# Design review: a nanobody against a Tepidimonas winged helix protein

The target is a winged helix-turn-helix DNA-binding protein from Tepidimonas, or possibly one domain of it. The site is a largely helical surface where hydrophobic side chains lie beside an arginine and an adjoining loop.

Target sequence: MRPARSTDPWTSHEAADRTAEFAPTQRNRILGMLRLYGPLTPEEISNLLGFEPYAIRKRLPELQKAGLAMPTGEVKPTRSGRHQRVWRAI

Starting nanobody, numbered sequentially along the chain: QVQLVESGGGLVQAGGSLRLSCAASGITLEYSVTAWYRQDPGKQRALVARIAINGYLHYDDSVKGRFTISRDNAKNTVHLQMNSLKPEDTAVYYCNALDVDEPQEYWGQGTQVTVSS

Predicted starting complex, target first:
């Protein structure tokens, strides 16, 4: 089921349950973006999906461990001038 | 089948306003990334504004403060309110929707916006 509840108000119980369920949905959507658009940085994925860039950077190593995504070896500057690794789907 | 139908384009004097609308069928925009793109002759389509599925908004720098993207989930429409229009805003504007779960993009037919000086 879609996470249509991204606008739902947070509660302590729902936050705990949503965190446990949210990570698999985030991984699937991030992987989908990499497959559709090719290599992307966490900032570019954030701009597409609306997740915070730090959250996306947590999911990407999880995808790598699962054999589903990897860094390309390239880096790109972010809007702030910092650099992020470029990721691709495997 | 998915259809996106734009409306609201036309000719307007500089400084004026237009409101573009995009009606969707076959896709629920609430659960989609929705956007407006523009295309100049001989160029690739360029992002103007986007709504992520969680409601996060992104605007191209050239339109910040002048354009507002919004989505009406009950009517399954997305809009672009274009204020303080300039001749350089003249382009064909396209509605775009991205299904993030079965990843696929959909495009409308485009609507012409012409801003006279």
């Amino acid at each position: 089921m879609r996470p249509a509840r991204s606008t739902d108000p947070w509660t302590s119980h729902e936050a705990a349950d949503r965190t446990a369920e949210f990570a698999p949905t985030q991984r699937n959507r991030i992987l989908g973006m990499l497959r559709l658009y090719g290599p992307l940085t966490p900032e570019e994925i954030s701009n597409l999906l609306g997740f915070e860039p730090y959250a996306i950077r947590k999911r990407l190593p999880e995808l790598q461990k699962a054999g589903l995504a990897m860094p390309t070896g390239e880096v790109k500057p972010t809007r702030s001038g910092r650099h992020q690794r470029v990721w691709r789907a495997i | 089948q998915v259809q996106l139908v734009e409306s609201g384009g036309g000719l307007v004097q500089a400084g004026g306003s237009l409101r573009l609308s995009c009606a969707a069928s076959g896709i629920t925009l609430e659960y989609s990334v929705t956007a407006w793109y523009r295309q100049d002759p001989g160029k690739q389509r360029a992002l103007v504004a986007r709504i992520a599925i969680n409601g996060y908004l992104h605007y191209d720098d050239s339109v910040k403060g002048r354009f507002t993207i919004s989505r009406d989930n009950a009517k399954n429409t997305v809009h672009l309110q274009m204020n303080s229009l300039k001749p350089e805003d003249t382009a064909v504007y396209y509605c775009n929707a991205l299904d993030v779960d079965e990843p696929q993009e959909y495009w409308g037919q485009g609507t012409q916006v012409t801003v006279s000086s």

All structures and effects on binding described here are computed, not measured. Each candidate is made from the parent sequence, meaning the best design so far, and compared with it.

At the start, the binder's CDR2 lies against target Arg29, Leu48 and Gly50. Its CDR3 covers target Gly32, Met33, Leu36, Tyr37 and Leu49, and binder Asp101 forms a salt bridge with target Arg29.

## The CDR2 and CDR3 contact surfaces

The first candidate combines Y56P in CDR2 with L98S and P103L in CDR3, and is predicted to bind far worse. In the parent, binder Leu98 rests on target Met33 and Tyr37, binder Pro103 rests on target Gly32 and Leu36, and binder Tyr56 grazes target Asn47. The candidate has no reliable pose, so lost hydrophobic contact and altered loop shape are only possible causes.

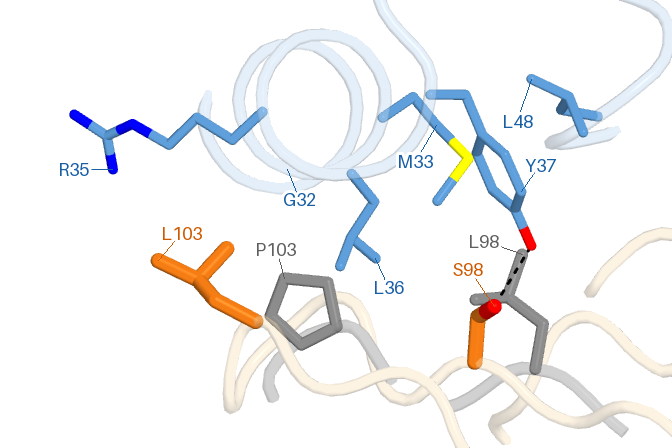
P103L and L98S near target Gly32, Met33, Leu36 and Tyr37, with old side chains gray, new ones orange and target residues blue. Here and below, any dashes link polar atoms that lie close in one sampled model; the text follows the consensus of the predictions, so the two can differ.

I53L, in CDR2, is predicted to bind better and becomes the parent sequence. Leucine keeps isoleucine's contact with target Arg29 and, in a shifted pose, adds packing on target Leu49 and a backbone-to-backbone hydrogen bond with target Leu48. Moving the side-chain branch away from the backbone may let the loop settle closer.

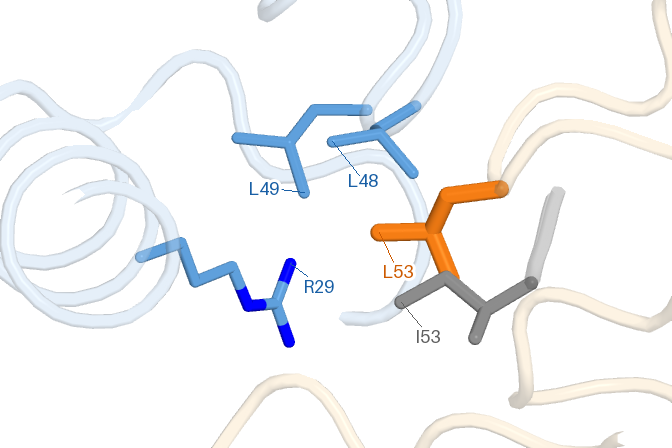
I53L beside target Arg29, Leu48 and Leu49.

## CDR1 alongside the other loops

The CDR1 replacement Y31D is predicted to be harmless but no improvement, so it is not kept. Although the pose moves, neither residue holds a lasting target contact, which probably explains the tolerance.

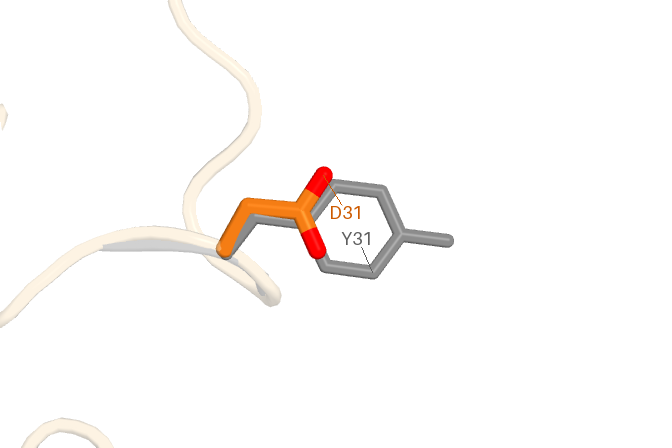
Y31D, with the old binder laid onto the new pose and no target residue close enough to draw.

Y31D together with A52G in CDR2 and E105Q in CDR3 is predicted to bind worse. Binder Glu105 packs against and hydrogen-bonds to target Tyr37, whereas glutamine does neither, and binder position 52 stays marginal. As the pose shifts, binder Pro103 leaves target Gly32 and binder Tyr56 gains target Asn47. The CDR3 losses may matter, but neither added replacement is tested alone.

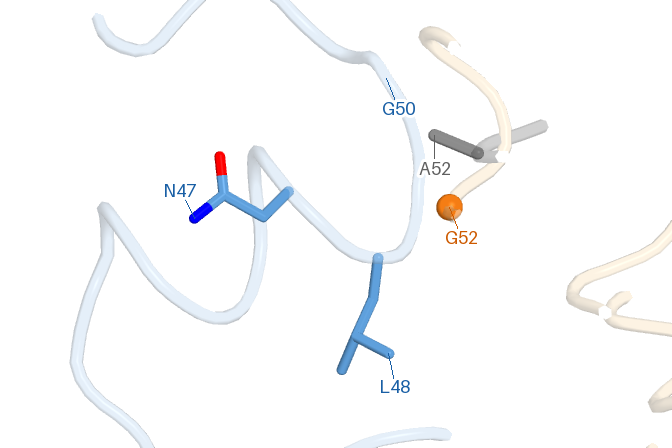
A52G beside target Asn47, Leu48 and Gly50.

Combining A52T, L53P and P103A is predicted to be very harmful, and no dependable complex emerges. Proline restricts the backbone and lacks an amide hydrogen, so it could disturb the pairing of binder position 53 with target Leu48. The other replacements may contribute too.

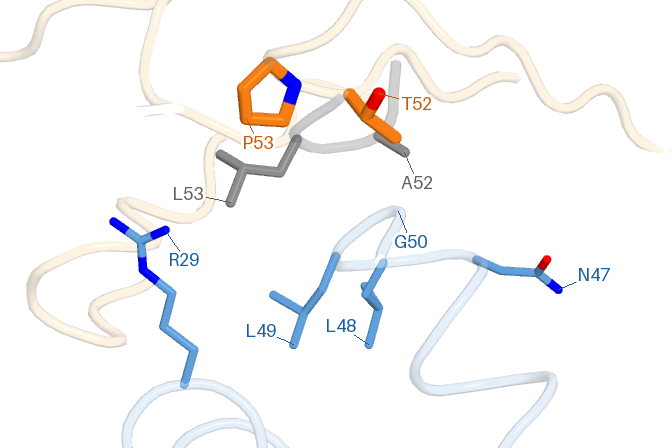
L53P and A52T laid onto the earlier pose, near target Arg29, Asn47, Leu48, Leu49 and Gly50.

With Y31Q and V33L in CDR1 and E105M in CDR3, predicted binding is far worse. In the parent, binder Val33 touches target Leu48, and binder Glu105 makes a hydrogen bond to target Tyr37 that methionine would imitate poorly. The candidate cannot be placed with confidence, leaving the cause open.

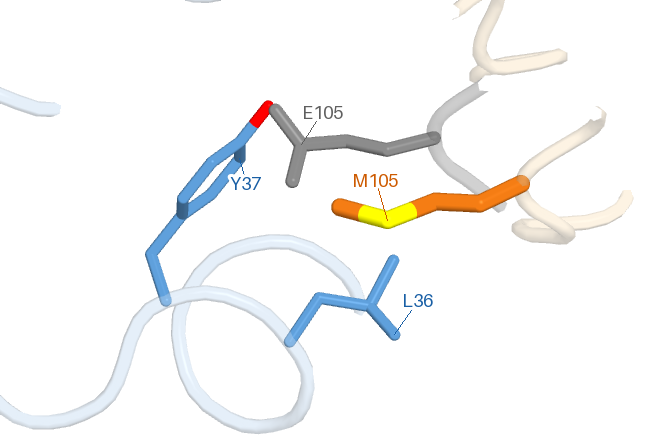
E105M beside target Leu36 and Tyr37.

## Around target Leu48 and Leu49

V33I alone is predicted to be harmful. Isoleucine meets target Leu48 just as valine does, and binder Leu98 even gains contact with target Leu36. These contacts do not explain the decline.

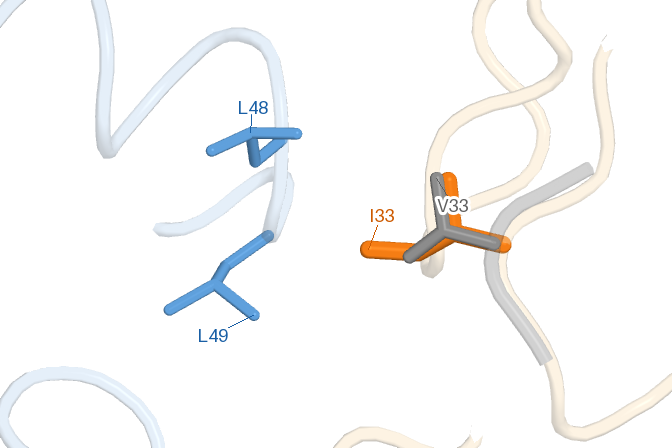
V33I beside target Leu48 and Leu49.

A candidate carrying V33A, N54R and V100I, one in each CDR, is predicted to bind far worse. All three positions touch the target in the parent: binder Val33 meets target Leu48, binder Asn54 hydrogen-bonds to the backbone of target Gly50, and binder Val100 sits against target Arg29, Met33 and Leu49. Resizing them together may spoil the fit, though there is no trustworthy pose to inspect.

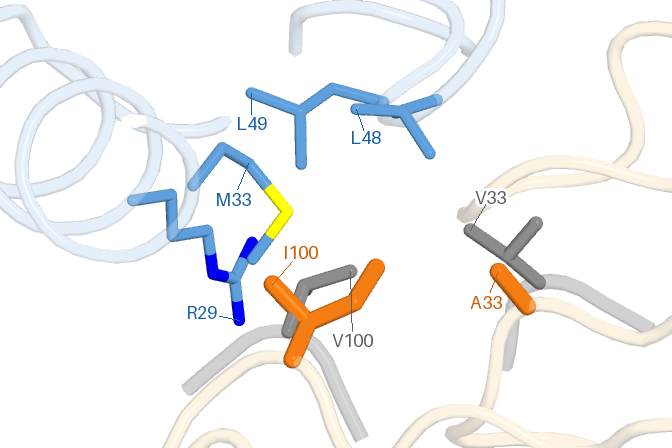
V100I and V33A near target Arg29, Met33, Leu48 and Leu49.

The pair L53T and E105D is predicted to be very harmful, and the binder's placement becomes uncertain. Threonine offers less hydrophobic surface to target Arg29 and Leu49, while aspartate keeps the charge but may fall short of target Tyr37. Either could be responsible.

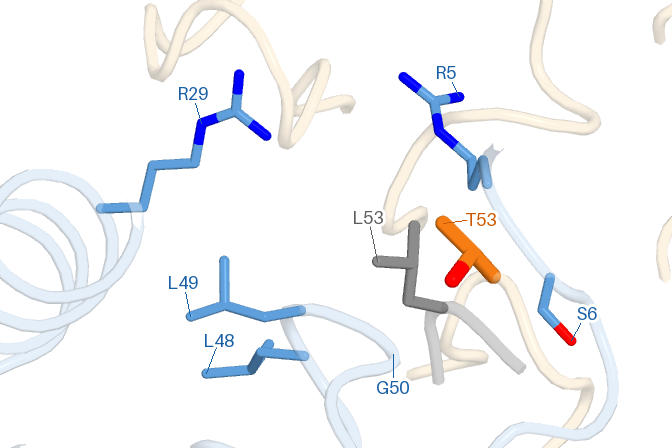
L53T near target Arg29, Leu48, Leu49 and Gly50.

A52Q is predicted to bind worse. Where alanine only brushes the target, glutamine hydrogen-bonds to the backbone of target Asn47 and lies against target Gly50. However, binder Leu53 loses its backbone bond with target Leu48, suggesting that the larger side chain makes its contacts at its neighbour's expense.

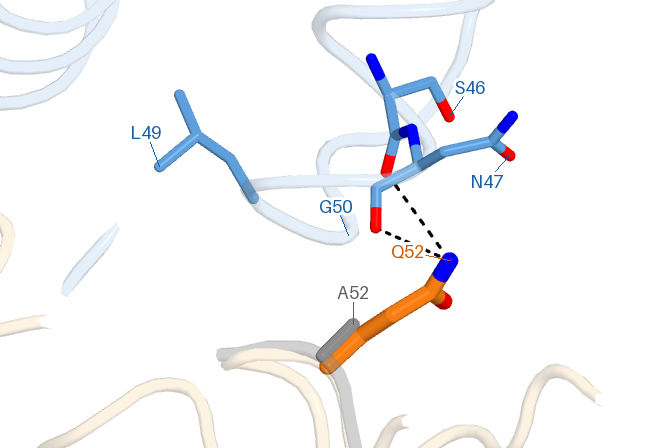
A52Q near target Ser46, Asn47, Leu49 and Gly50, with the old binder laid onto the new pose.

Together, V33I, Y56F and L98V are predicted to be helpful, and all three enter the parent sequence. Binder Ile33 stays on target Leu48, neither aromatic residue at binder position 56 has a steady contact, and binder Val98 only skims target Met33, Leu36 and Tyr37. The contacts offer no clear reason for the gain. Since V33I alone is unfavorable, the benefit presumably depends on one or both of its partners.

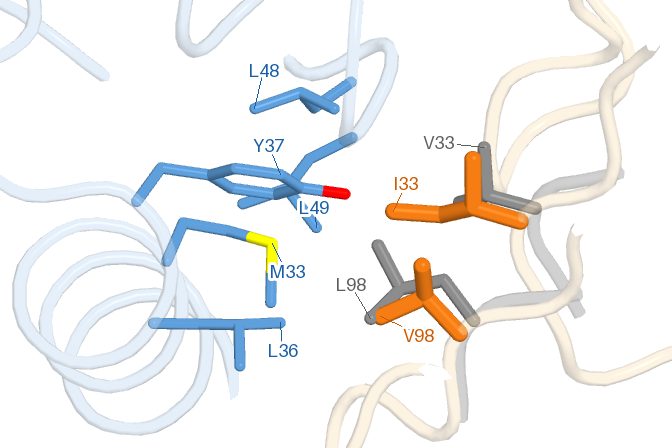
L98V and V33I near target Met33, Leu36, Tyr37, Leu48 and Leu49.

I33K with the CDR2 replacement R50L is predicted to bind far worse and yields no credible pose. Both original side chains lean on target Leu48. Lysine may bring a charge onto that hydrophobic surface, and leucine lacks arginine's reach, but the two effects cannot be separated.

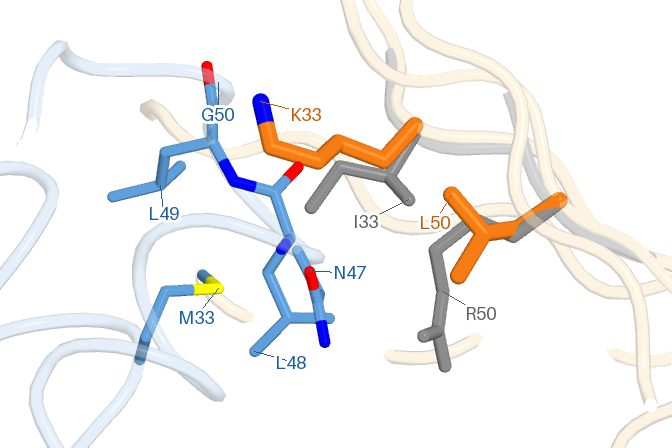
I33K and R50L laid onto the earlier pose, near target Met33, Asn47, Leu48 and Leu49.

## CDR3, the Arg29 helix and neighbouring CDR2

On its own, P103A is predicted to be harmful. Alanine keeps proline's contact with target Gly32 but not with target Leu36, and binder Glu105 loses its hydrogen bond to target Tyr37. In this parent, the proline ring may both supply packing and steady CDR3.

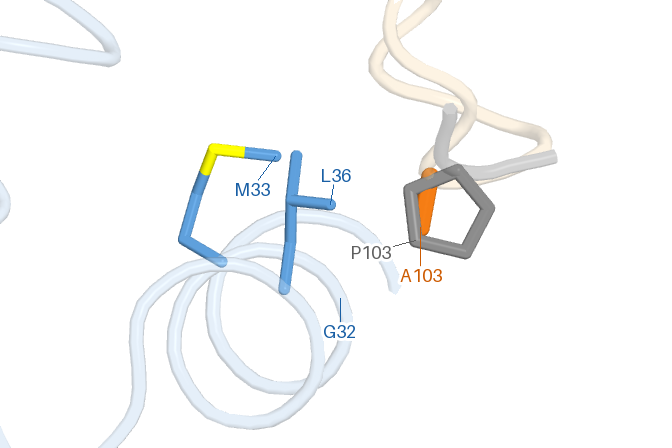
P103A beside target Gly32, Met33 and Leu36.

Pairing A52G with P103A is predicted to improve binding, and both are carried forward. Binder Gly52 scarcely touches the target, and the hydrogen bond to target Tyr37 is again lost, but the pose shifts. Binder Ile33, Phe56 and Val98 gain packing on target Met33, Asn47 and Leu36, respectively. Binder Leu53 leaves target Arg29, and binder Lys64 no longer sits near the like charge of target Arg79.

Only A52G separates this candidate from the previous one, so glycine is predicted to help in this setting, perhaps by giving CDR2 room to reseat. Its earlier appearance with Y31D and E105Q cautions against assuming a general benefit.

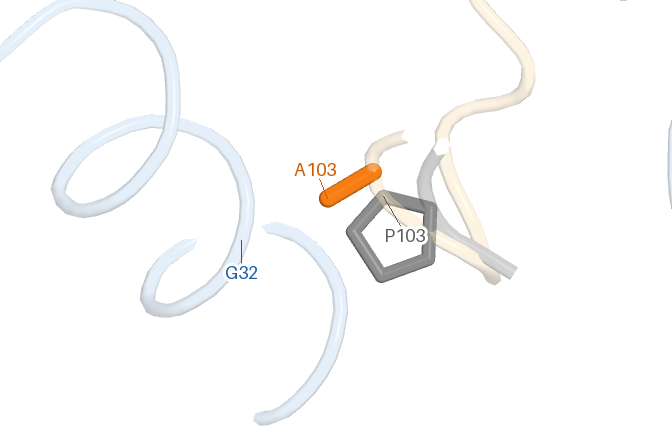
P103A beside target Gly32, with the old binder laid onto the new pose.

T28S in CDR1 plus D99H in CDR3 leaves predicted binding about the same, and the parent sequence stands. The pose moves, but neither position engages the target steadily before or after.

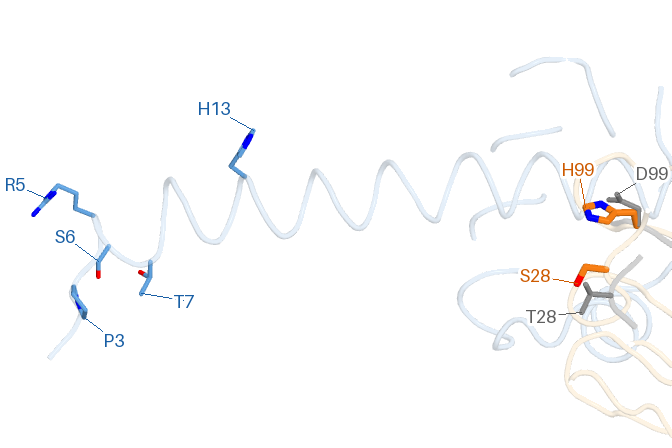
D99H and T28S with target Pro3, Arg5, Ser6, Thr7 and His13.

The CDR3 replacements D99E and E102Q are predicted to be harmless, without a gain, and are not adopted. Here too the pose shifts while both positions remain free of stable contacts, so lying in a contact loop need not make a side chain important.

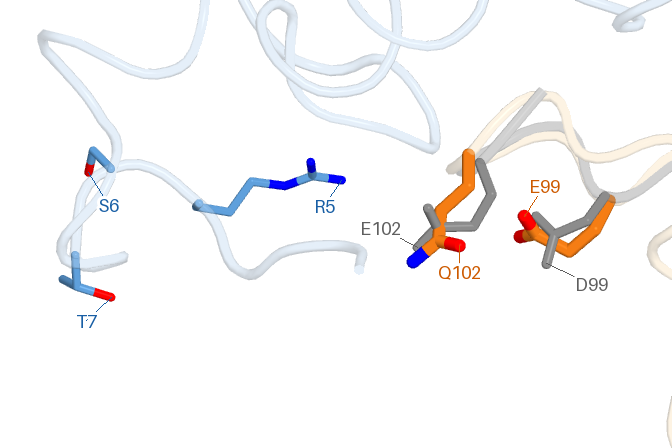
D99E and E102Q with target Arg5, Ser6 and Thr7.

G26D and S32A in CDR1, combined with V100F, are predicted to bind far worse. The CDR1 positions have no persistent contacts. Phenylalanine retains target Arg29 and Leu49 but loses target Met33, and in the altered pose binder Asp101 loses a backbone hydrogen bond to target Asn28. The ring may be too bulky for valine's place, although indirect CDR1 effects remain possible.

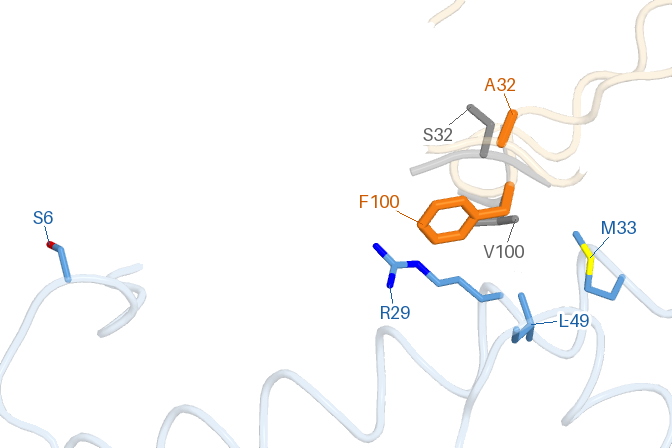
V100F and S32A with target Ser6, Arg29, Met33 and Leu49.

L53Y, in CDR2, is predicted to be harmful. Tyrosine preserves both the backbone bond with target Leu48 and the packing on target Leu49. The pose shifts, perhaps to accommodate the ring, but the contacts alone do not account for the result.

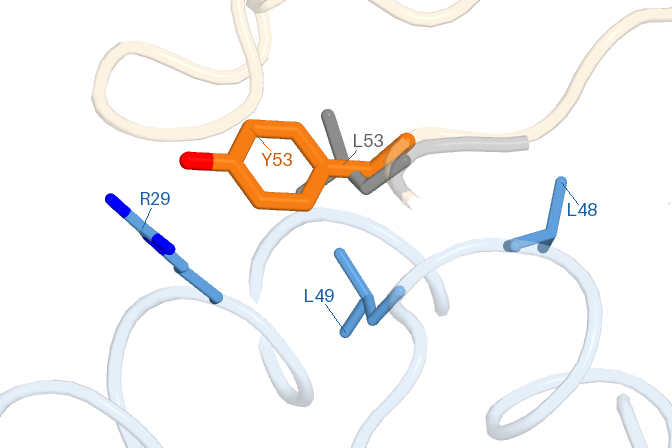
L53Y beside target Arg29, Leu48 and Leu49.

## The interface as a whole

The best design carries V33I, A52G, I53L, Y56F, L98V and P103A. It is predicted to bind far better than the starting nanobody, with a confidently modelled interface.

Final sequence: QVQLVESGGGLVQAGGSLRLSCAASGITLEYSITAWYRQDPGKQRALVARIGLNGFLHYDDSVKGRFTISRDNAKNTVHLQMNSLKPEDTAVYYCNAVDVDEAQEYWGQGTQVTVSS

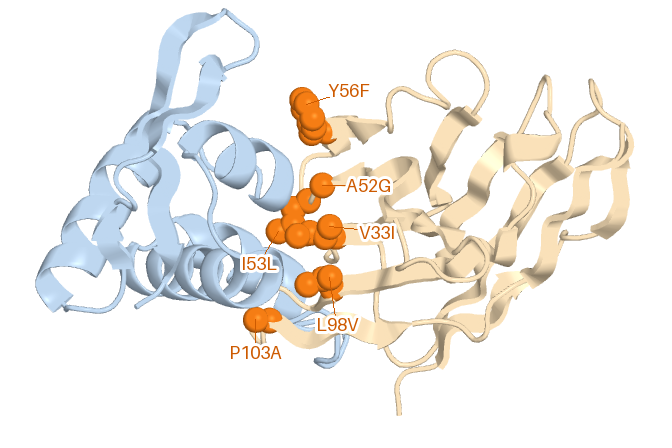
The final complex, with the target pale blue, the binder pale orange and side chains that differ from the start as orange spheres.

The predictions favor modest aliphatic side chains over the target's hydrophobic patch. Binder Ile33 covers target Met33 and Leu48, binder Leu53 meets target Leu49, binder Val98 meets target Leu36, and binder Val100 sits among target Arg29, Met33 and Leu49. Of these, Leu53 has the clearest individual support. Around them, binder Arg50 rests on target Leu48 and binder Phe56 on target Asn47 and Arg79.

The favored design also keeps hydrogen bonds from binder Leu53 and Asn54 to the target backbone at Leu48 and Gly50, and an acidic binder Asp101 against target Arg29. Binder Ala103 is favored only together with Gly52. Binder Glu105 ends up against target Leu36, and every candidate replacing it fares worse, though always alongside other changes.

The predictions argue against glutamine at binder position 52 and tyrosine at 53. Less certainly, because the replacements come in groups, they disfavor new prolines in CDR2, a charge at binder position 33 and an aromatic ring at 100. Binder positions 28, 31, 99 and 102 tolerate some variation but show no predicted gain.